Biochemist: The target is a bacterial HTH marR-type domain-containing protein, with this sequence: MDTVENRSPFEHHVFLGILRVAETFTRSLTDMLRPFRLTLCQYSVLQALRDTETDGLKCREVGDQLISRDPDITRLLDRLEGRGFISRRREGVDRRVVRAHITAQGLDLLTTIDECVRDLHARCLGHLGHRELTTFSALLKATVEPS

The starting minibinder is: SPKEIAKEFVKEFEKFVEEIEKNGDEGVSREELRRLKIPLKALKRLSKIDAELAIDFYKHVMKELKKQ

Backbone model:
Amino acid sequence: MDTVENRSPFEHHVFLGILRVAETFTRSLTDMLRPFRLTLCQYSVLQALRDTETDGLKCREVGDQLISRDPDITRLLDRLEGRGFISRRREGVDRRVVRAHITAQGLDLLTTIDECVRDLHARCLGHLGHRELTTFSALLKATVEPS
Amino acid sequence: SPKEIAKEFVKEFEKFVEEIEKNGDEGVSREELRRLKIPLKALKRLSKIDAELAIDFYKHVMKELKKQ
Repeated sequence: MDTVENRSPFEHHVFLGILRVAETFTRSLTDMLRPFRLTLCQYSVLQALRDTETDGLKCREVGDQLISRDPDITRLLDRLEGRGFISRRREGVDRRVVRAHITAQGLDLLTTIDECVRDLHARCLGHLGHRELTTFSALLKATVEPS
Repeated sequence: SPKEIAKEFVKEFEKFVEEIEKNGDEGVSREELRRLKIPLKALKRLSKIDAELAIDFYKHVMKELKKQ
């Protein structure tokens, strides 16, 4: 009769493998962003604001869009605004609500980075075939949403 | 000025890529050439967006290329 201990080694190996891949890809993206003087969190904020470019995001909601759970969103937004990549405005009926918007300069920066990111993705995953990537994507989704 | 320096670095990198392209049989593959054109395009855009960032970008890229 099998025990619970005998079932875990393969799941453990896969779990650690995912962690190692995530760490490697995070480091690679962070290194690629370094010459642009962007952290991963700053890059994620700019991407989120591009996705909502007309409406912007309430500043209190920006943290919800981050992959990382960086606690100092206010300082992050101050730095991006100081570089001219975002603007913050009081909008709507409740003038206490401040929304962040990506600027034309911020959009241009993202456009510049997009090509470098596509090249990074190709270097990281391009050796895998279409069928392999399709299967991998489905398994990753099943892992996050097990229902 | 930072704008003038950035423009010179764009010209220098552009000449570097062009010379490699003209001498393409000196061990440089088509893939290696394409990977030089990516940072060149980035540098050209950065020089218009933020000259100081373009300068830092150029220095970083050239340092990495010399490691290879």

Structural biologist: Every complex we discuss is a model, and every binding outcome is a prediction rather than a measurement.

Biochemist: What do R to F at position 45 and L to P at position 46 do to the binder?

Structural biologist: Both sit in its second helix, where R45 lies against the target's T111 and T112, and L46 against F36 and T112. Predicted affinity falls sharply, and the mutant cannot be placed reliably. Proline may disrupt the helix, but the two effects cannot be separated.

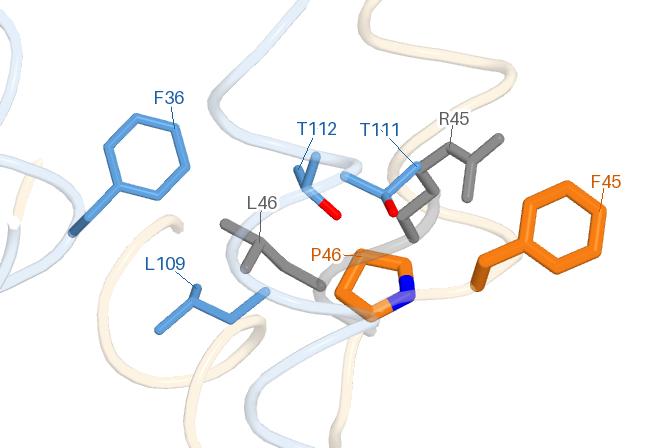
R to F at 45 and L to P at 46, overlaid on the earlier pose near target F36, T111 and T112, with old side chains gray, new ones orange and target residues blue. Throughout, dashed lines are the polar contacts of just the one model drawn; the discussion ignores those that don't recur across predictions.

Biochemist: And F to V at position 57?

Structural biologist: F57, in the binder's third helix, rests on target P35 and F36. The mutation is computed to be strongly unfavorable. No dependable binding mode emerges; valine is probably too short to cover that hydrophobic patch.

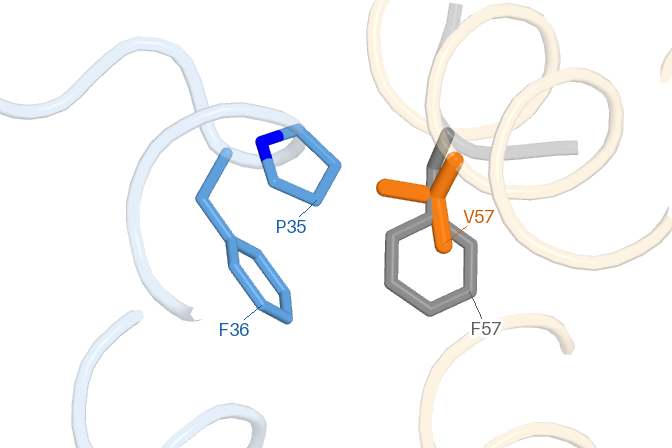
F to V at 57, with target P35 and F36.

Biochemist: What about R to M at position 45 alone?

Structural biologist: This replaces the arginine lying along target T111 and T112, and it is predicted to impair binding. The mutant's placement is uncertain. Methionine is also long and flexible, so arginine's charged, hydrogen-bonding tip may be what is missed.

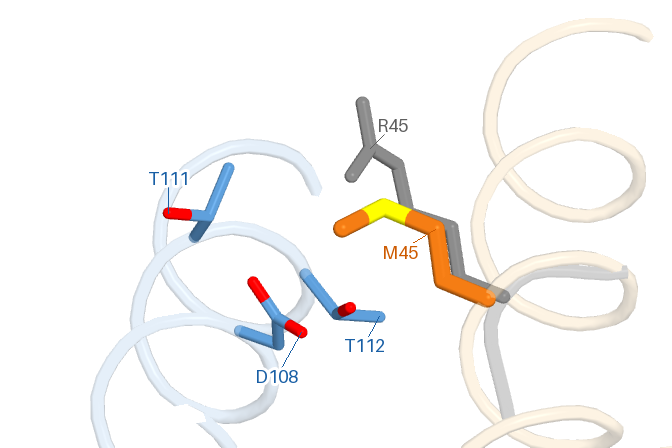
R to M at 45, with target D108, T111 and T112.

Biochemist: Suppose we combine I to T at position 38 with A to M at position 42.

Structural biologist: In the second helix, I38 contacts target C116 and D119, while A42 just grazes T112 and C116. Predicted affinity falls, leaving no trustworthy model of the complex. Lost hydrophobic contact at 38 or crowding at 42 could be responsible.

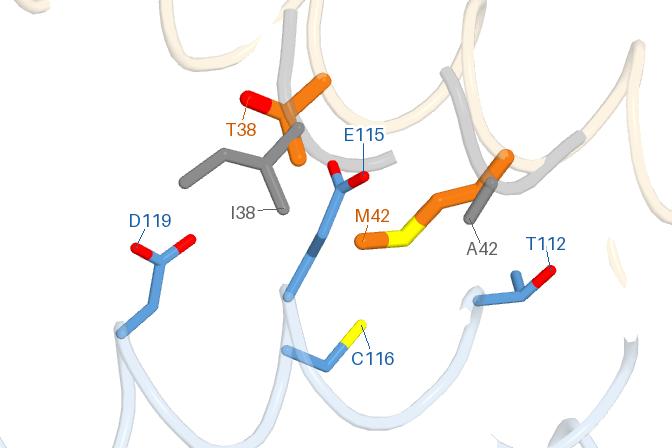
I to T at 38 and A to M at 42, with target T112, C116 and D119.

Biochemist: How does A to Y at position 42 fare?

Structural biologist: Replacing that alanine, with its faint contact to target T112 and C116, is predicted to impair binding severely. The model settles on no clear arrangement. I infer that there is too little room for an aromatic ring.

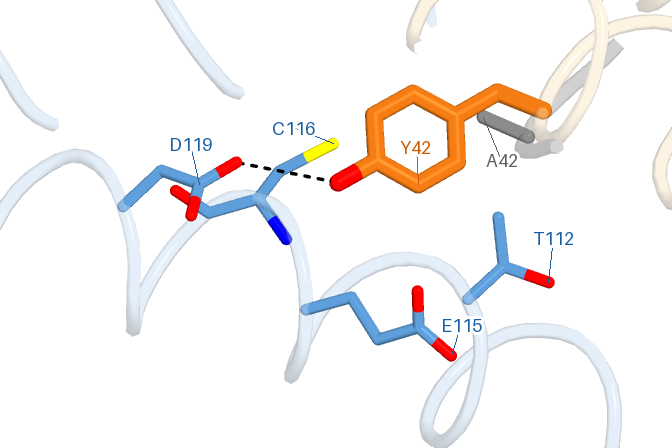
A to Y at 42, with target T112, E115 and C116.

Biochemist: What happens with F to L at position 57?

Structural biologist: The ring on target P35 and F36 gives way to leucine, and predicted affinity falls, though less than with valine. The geometry is again uncertain, but leucine plausibly replaces more of the ring's bulk.

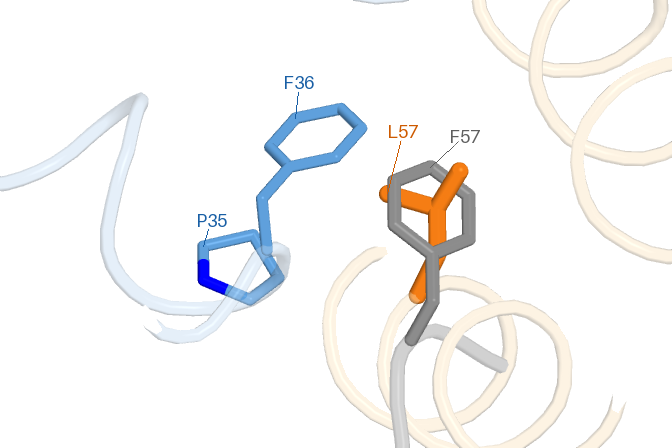
F to L at 57, with target P35 and F36.

Biochemist: And I to V at position 49?

Structural biologist: I49, in the second helix, touches target Q105 and D108 and has a backbone hydrogen bond to Q105. The mutation is computed to be unfavorable. With no reliable complex to inspect, I can only suggest that the shorter side chain covers too little surface.

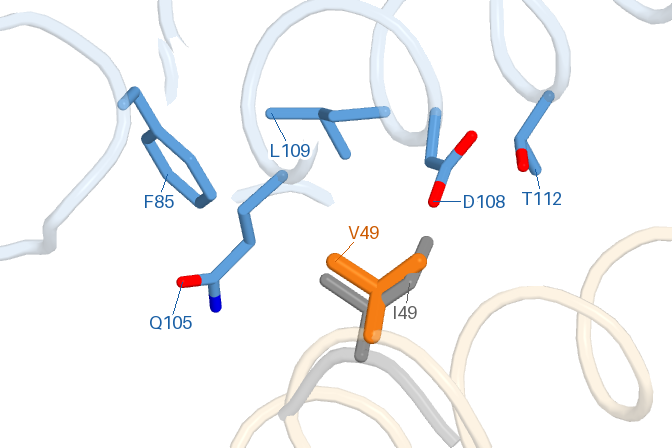
I to V at 49, with target Q105, D108 and L109.

Biochemist: Take E to F at position 8 together with H to Y at position 60.

Structural biologist: E8, in the first helix, has no consistent contact with the target; H60, in the third, leans on target P35. Predicted affinity drops steeply. The binder's placement is doubtful, so contacts cannot tell us which mutation is responsible.

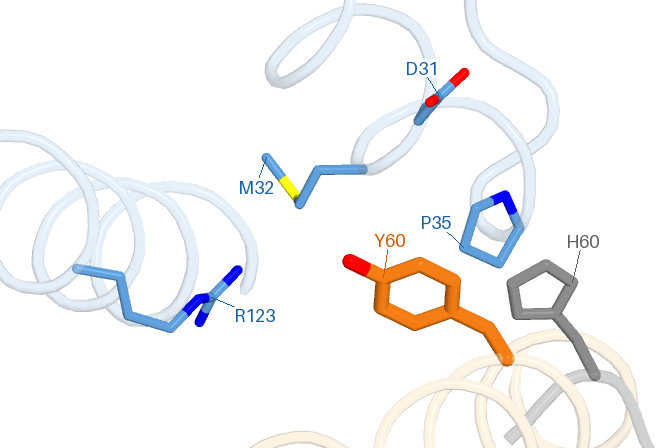
H to Y at 60, with target D31, M32 and P35.

Biochemist: What about D to N at position 56?

Structural biologist: D56, in the third helix, forms a salt bridge with R37 in a target loop. The mutation is predicted to improve binding, and this mutant becomes the current lead. N56 lies against R37, hydrogen-bonds to it, and also bonds to the target backbone at P35. An amide can donate a hydrogen bond to a backbone carbonyl, which a charged carboxylate cannot, and that probably outweighs the lost salt bridge.

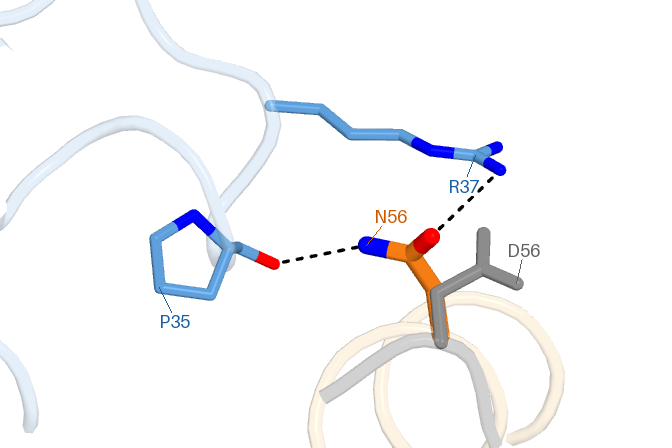
D to N at 56, with target P35 and R37.

Biochemist: With N56 in place, what does D to E at position 50 do?

Structural biologist: D50 sits in the loop between the second and third helices. It paired with target R37 at the start, but in the current lead it only brushes F85. The mutation is computed to be highly unfavorable, with no convincing placement. That faint contact doesn't explain it; perhaps the loop's shape depends on aspartate.

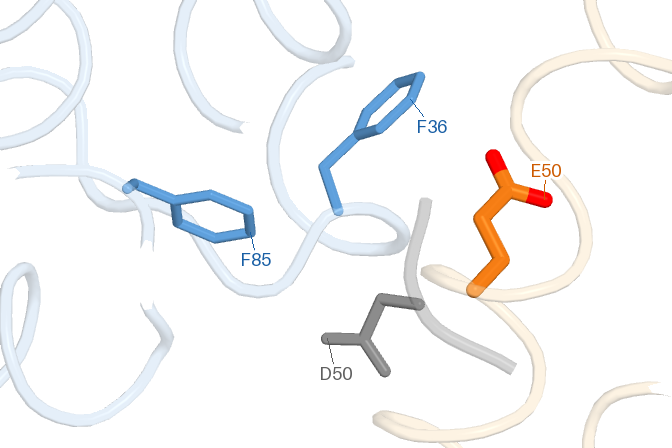
D to E at 50, overlaid on the earlier pose, with target F36 and F85.

Biochemist: How about K to R at position 41 plus F to L at position 57?

Structural biologist: K41, in the second helix, lies against target E115 and forms a salt bridge with it, while F57 covers P35 and F36. Predicted affinity is essentially unchanged, so the current lead stays. R41 keeps lysine's interactions, and L57 holds P35 but loses F36. Leucine was predicted to impair binding earlier, so R41 or N56 may be cushioning it.

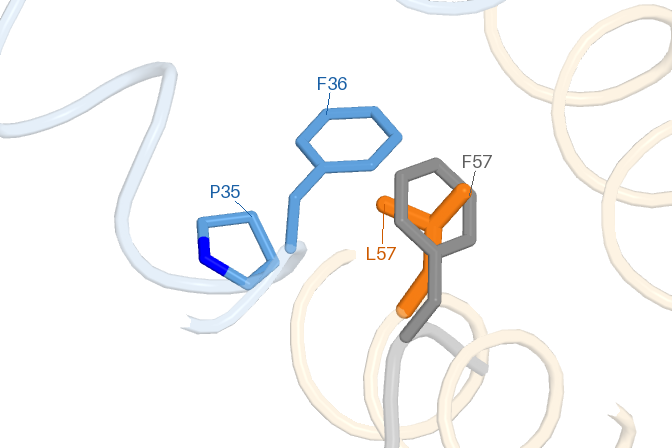
F to L at 57, with target P35 and F36.

Biochemist: And R to L at position 34 with N to R at position 56?

Structural biologist: The binder's R34, in the second helix, forms a salt bridge with target D119, and N56 hydrogen-bonds to target P35 and R37. Together the mutations are predicted to impair binding greatly, and the complex is poorly defined. Losing the salt bridge could matter, as could putting a positive charge beside target R37.

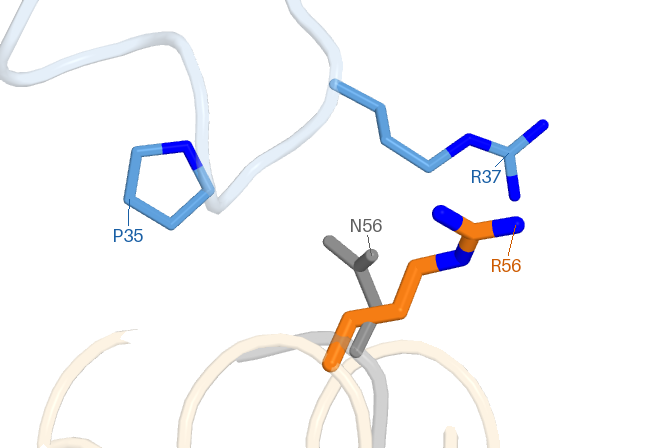
N to R at 56, with target P35 and R37.

Biochemist: What does K to Y at position 41 give?

Structural biologist: It removes the lysine that pairs with target E115. Predicted affinity rises, making this the current lead. Y41 still lies against E115, without a salt bridge, and the binder's R45 gains a hydrogen bond to the backbone of target D108. A broad ring may suit this spot better than an exposed charge pair, and may help position R45 one helical turn away.

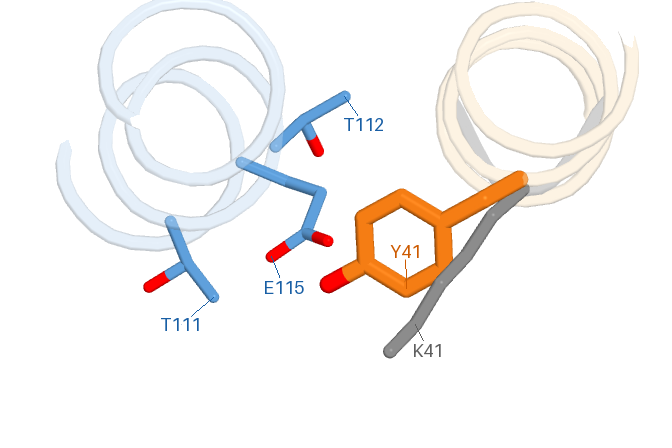
K to Y at 41, with target T111, T112 and E115.

Biochemist: On that background, consider P to N at position 39 and I to F at position 49.

Structural biologist: The binder's P39 makes no lasting target contact, and I49 touches target Q105 and D108. The pair is computed to be favorable, and both are carried into the current lead. N39 also stays clear of the target. F49 keeps the backbone hydrogen bond to Q105 and rests on D108 and L109. The ring may benefit from reaching that leucine, or removing proline may steady the second helix.

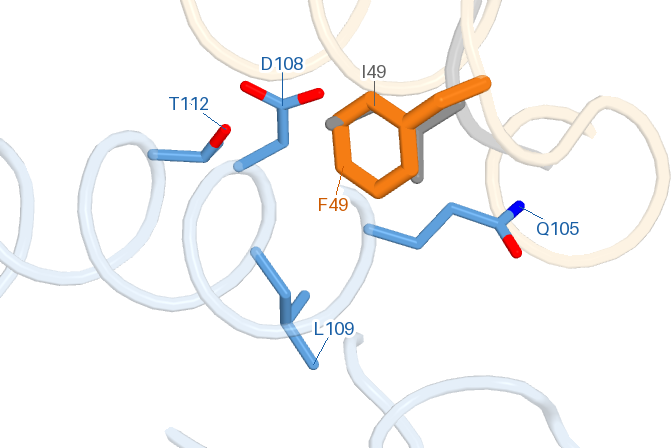
I to F at 49, with target Q105, D108 and L109.

Biochemist: What about R to H at position 35?

Structural biologist: The binder's R35, in the second helix, lies against target R123, bringing two positive charges close. Predicted affinity holds about level, and the current lead is retained. H35 hydrogen-bonds to target D119 instead. Relief from repulsion and the new bond may just offset the lost contact.

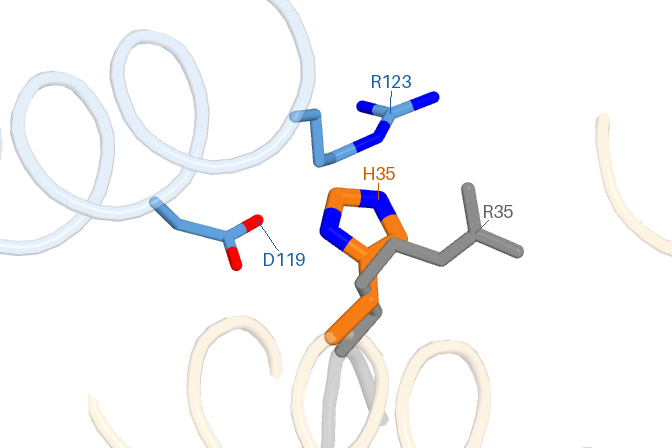
R to H at 35, with target D119 and R123.

Biochemist: And H to Y at position 60 by itself?

Structural biologist: H60 touches target P35. The mutation is computed to be roughly neutral and is not kept. Y60 contacts the target's R34 as well as P35, and the binder's A42 settles against target F36, so extra contact need not bring a predicted gain. This casts suspicion on E to F at position 8 in the earlier pair, although the background has changed.

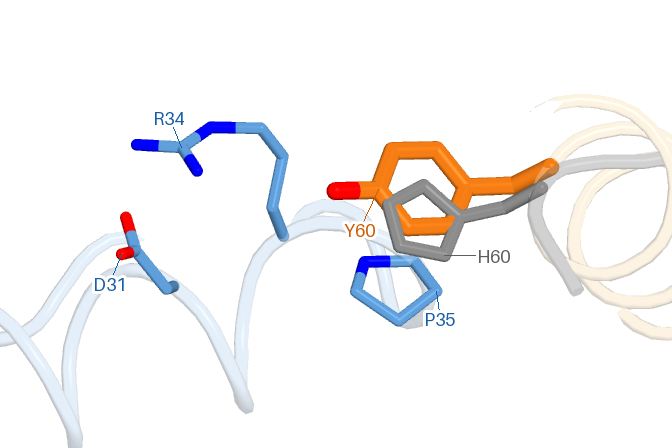
H to Y at 60, with target D31, R34 and P35.

Biochemist: What if we revert F to I at position 49?

Structural biologist: F49 rests on target D108 and L109, with its backbone bond to Q105. Predicted affinity hardly moves, so the current lead keeps phenylalanine. I49 preserves the bond and returns to Q105 and D108. Either side chain seems adequate, which hints that N39 contributed to the earlier gain, though it is never tested alone.

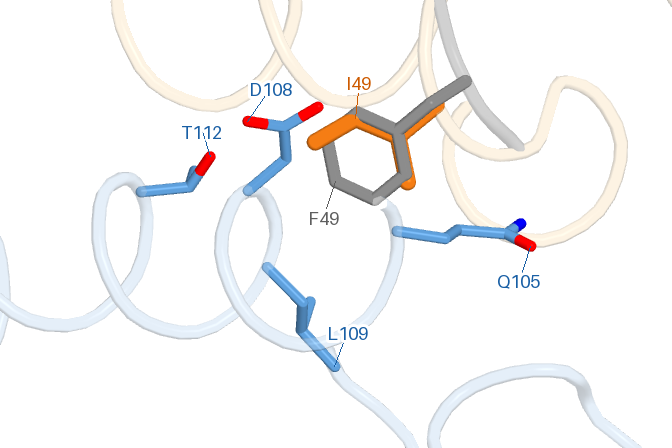
F to I at 49, with target Q105, D108 and L109.

Biochemist: And A to V at position 42 with F to V at position 49?

Structural biologist: A42 skims target F36, T112 and C116, while F49 covers D108 and L109 and bonds to Q105. The combination is predicted to impair binding. V42 sits more firmly on F36 and T112, but V49 scarcely reaches Q105 and D108. The backbone bond at 49 disappears, as does the one from binder R45 to target D108. Valine at 49 is the likelier cause, given its earlier result alone, but V42 could contribute.

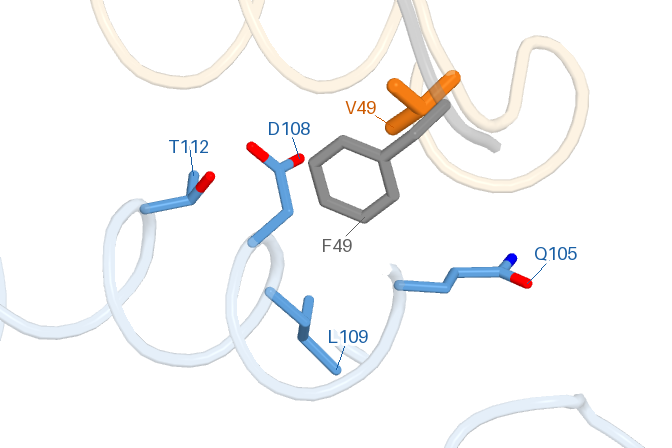
F to V at 49, with target Q105, D108 and L109.

Biochemist: Which design comes out best overall?

Structural biologist: The current lead, with P to N at position 39, K to Y at position 41, I to F at position 49 and D to N at position 56. Its predicted affinity is far above that of the starting design, and its interface is modeled with confidence. Its sequence is: SPKEIAKEFVKEFEKFVEEIEKNGDEGVSREELRRLKINLYALKRLSKFDAELAINFYKHVMKELKKQ

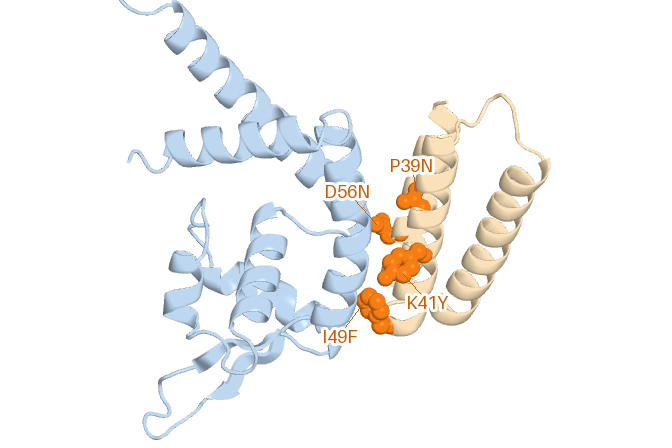
The final complex, with the target pale blue, the binder pale orange and side chains that differ from the start as orange spheres.

Biochemist: So what does this target want from a binder?

Structural biologist: The predictions favor hydrophobic cover over target P35 and F36, supplied by binder L46, L53 and F57, with histidine or tyrosine at 60. Beside them, a neutral amide at 56 suits the target's P35 backbone and R37.

Along the target helix from Q105 to D119, they favor phenylalanine or isoleucine at binder position 49, tyrosine at 41 against E115, and arginine at 45, which hydrogen-bonds to T112 and forms a salt bridge with D108. Binder I38 and R34 complete that face, with R34 pairing with target D119, though neither is tested alone. Away from the contacts, the best design has aspartate at 50 and asparagine at 39.

The predictions argue against valine at 49 or 57, a bulky ring at 42, methionine at 45 and glutamate at 50. Proline at 46 and arginine at 56 are also suspect, although each appears only alongside another mutation.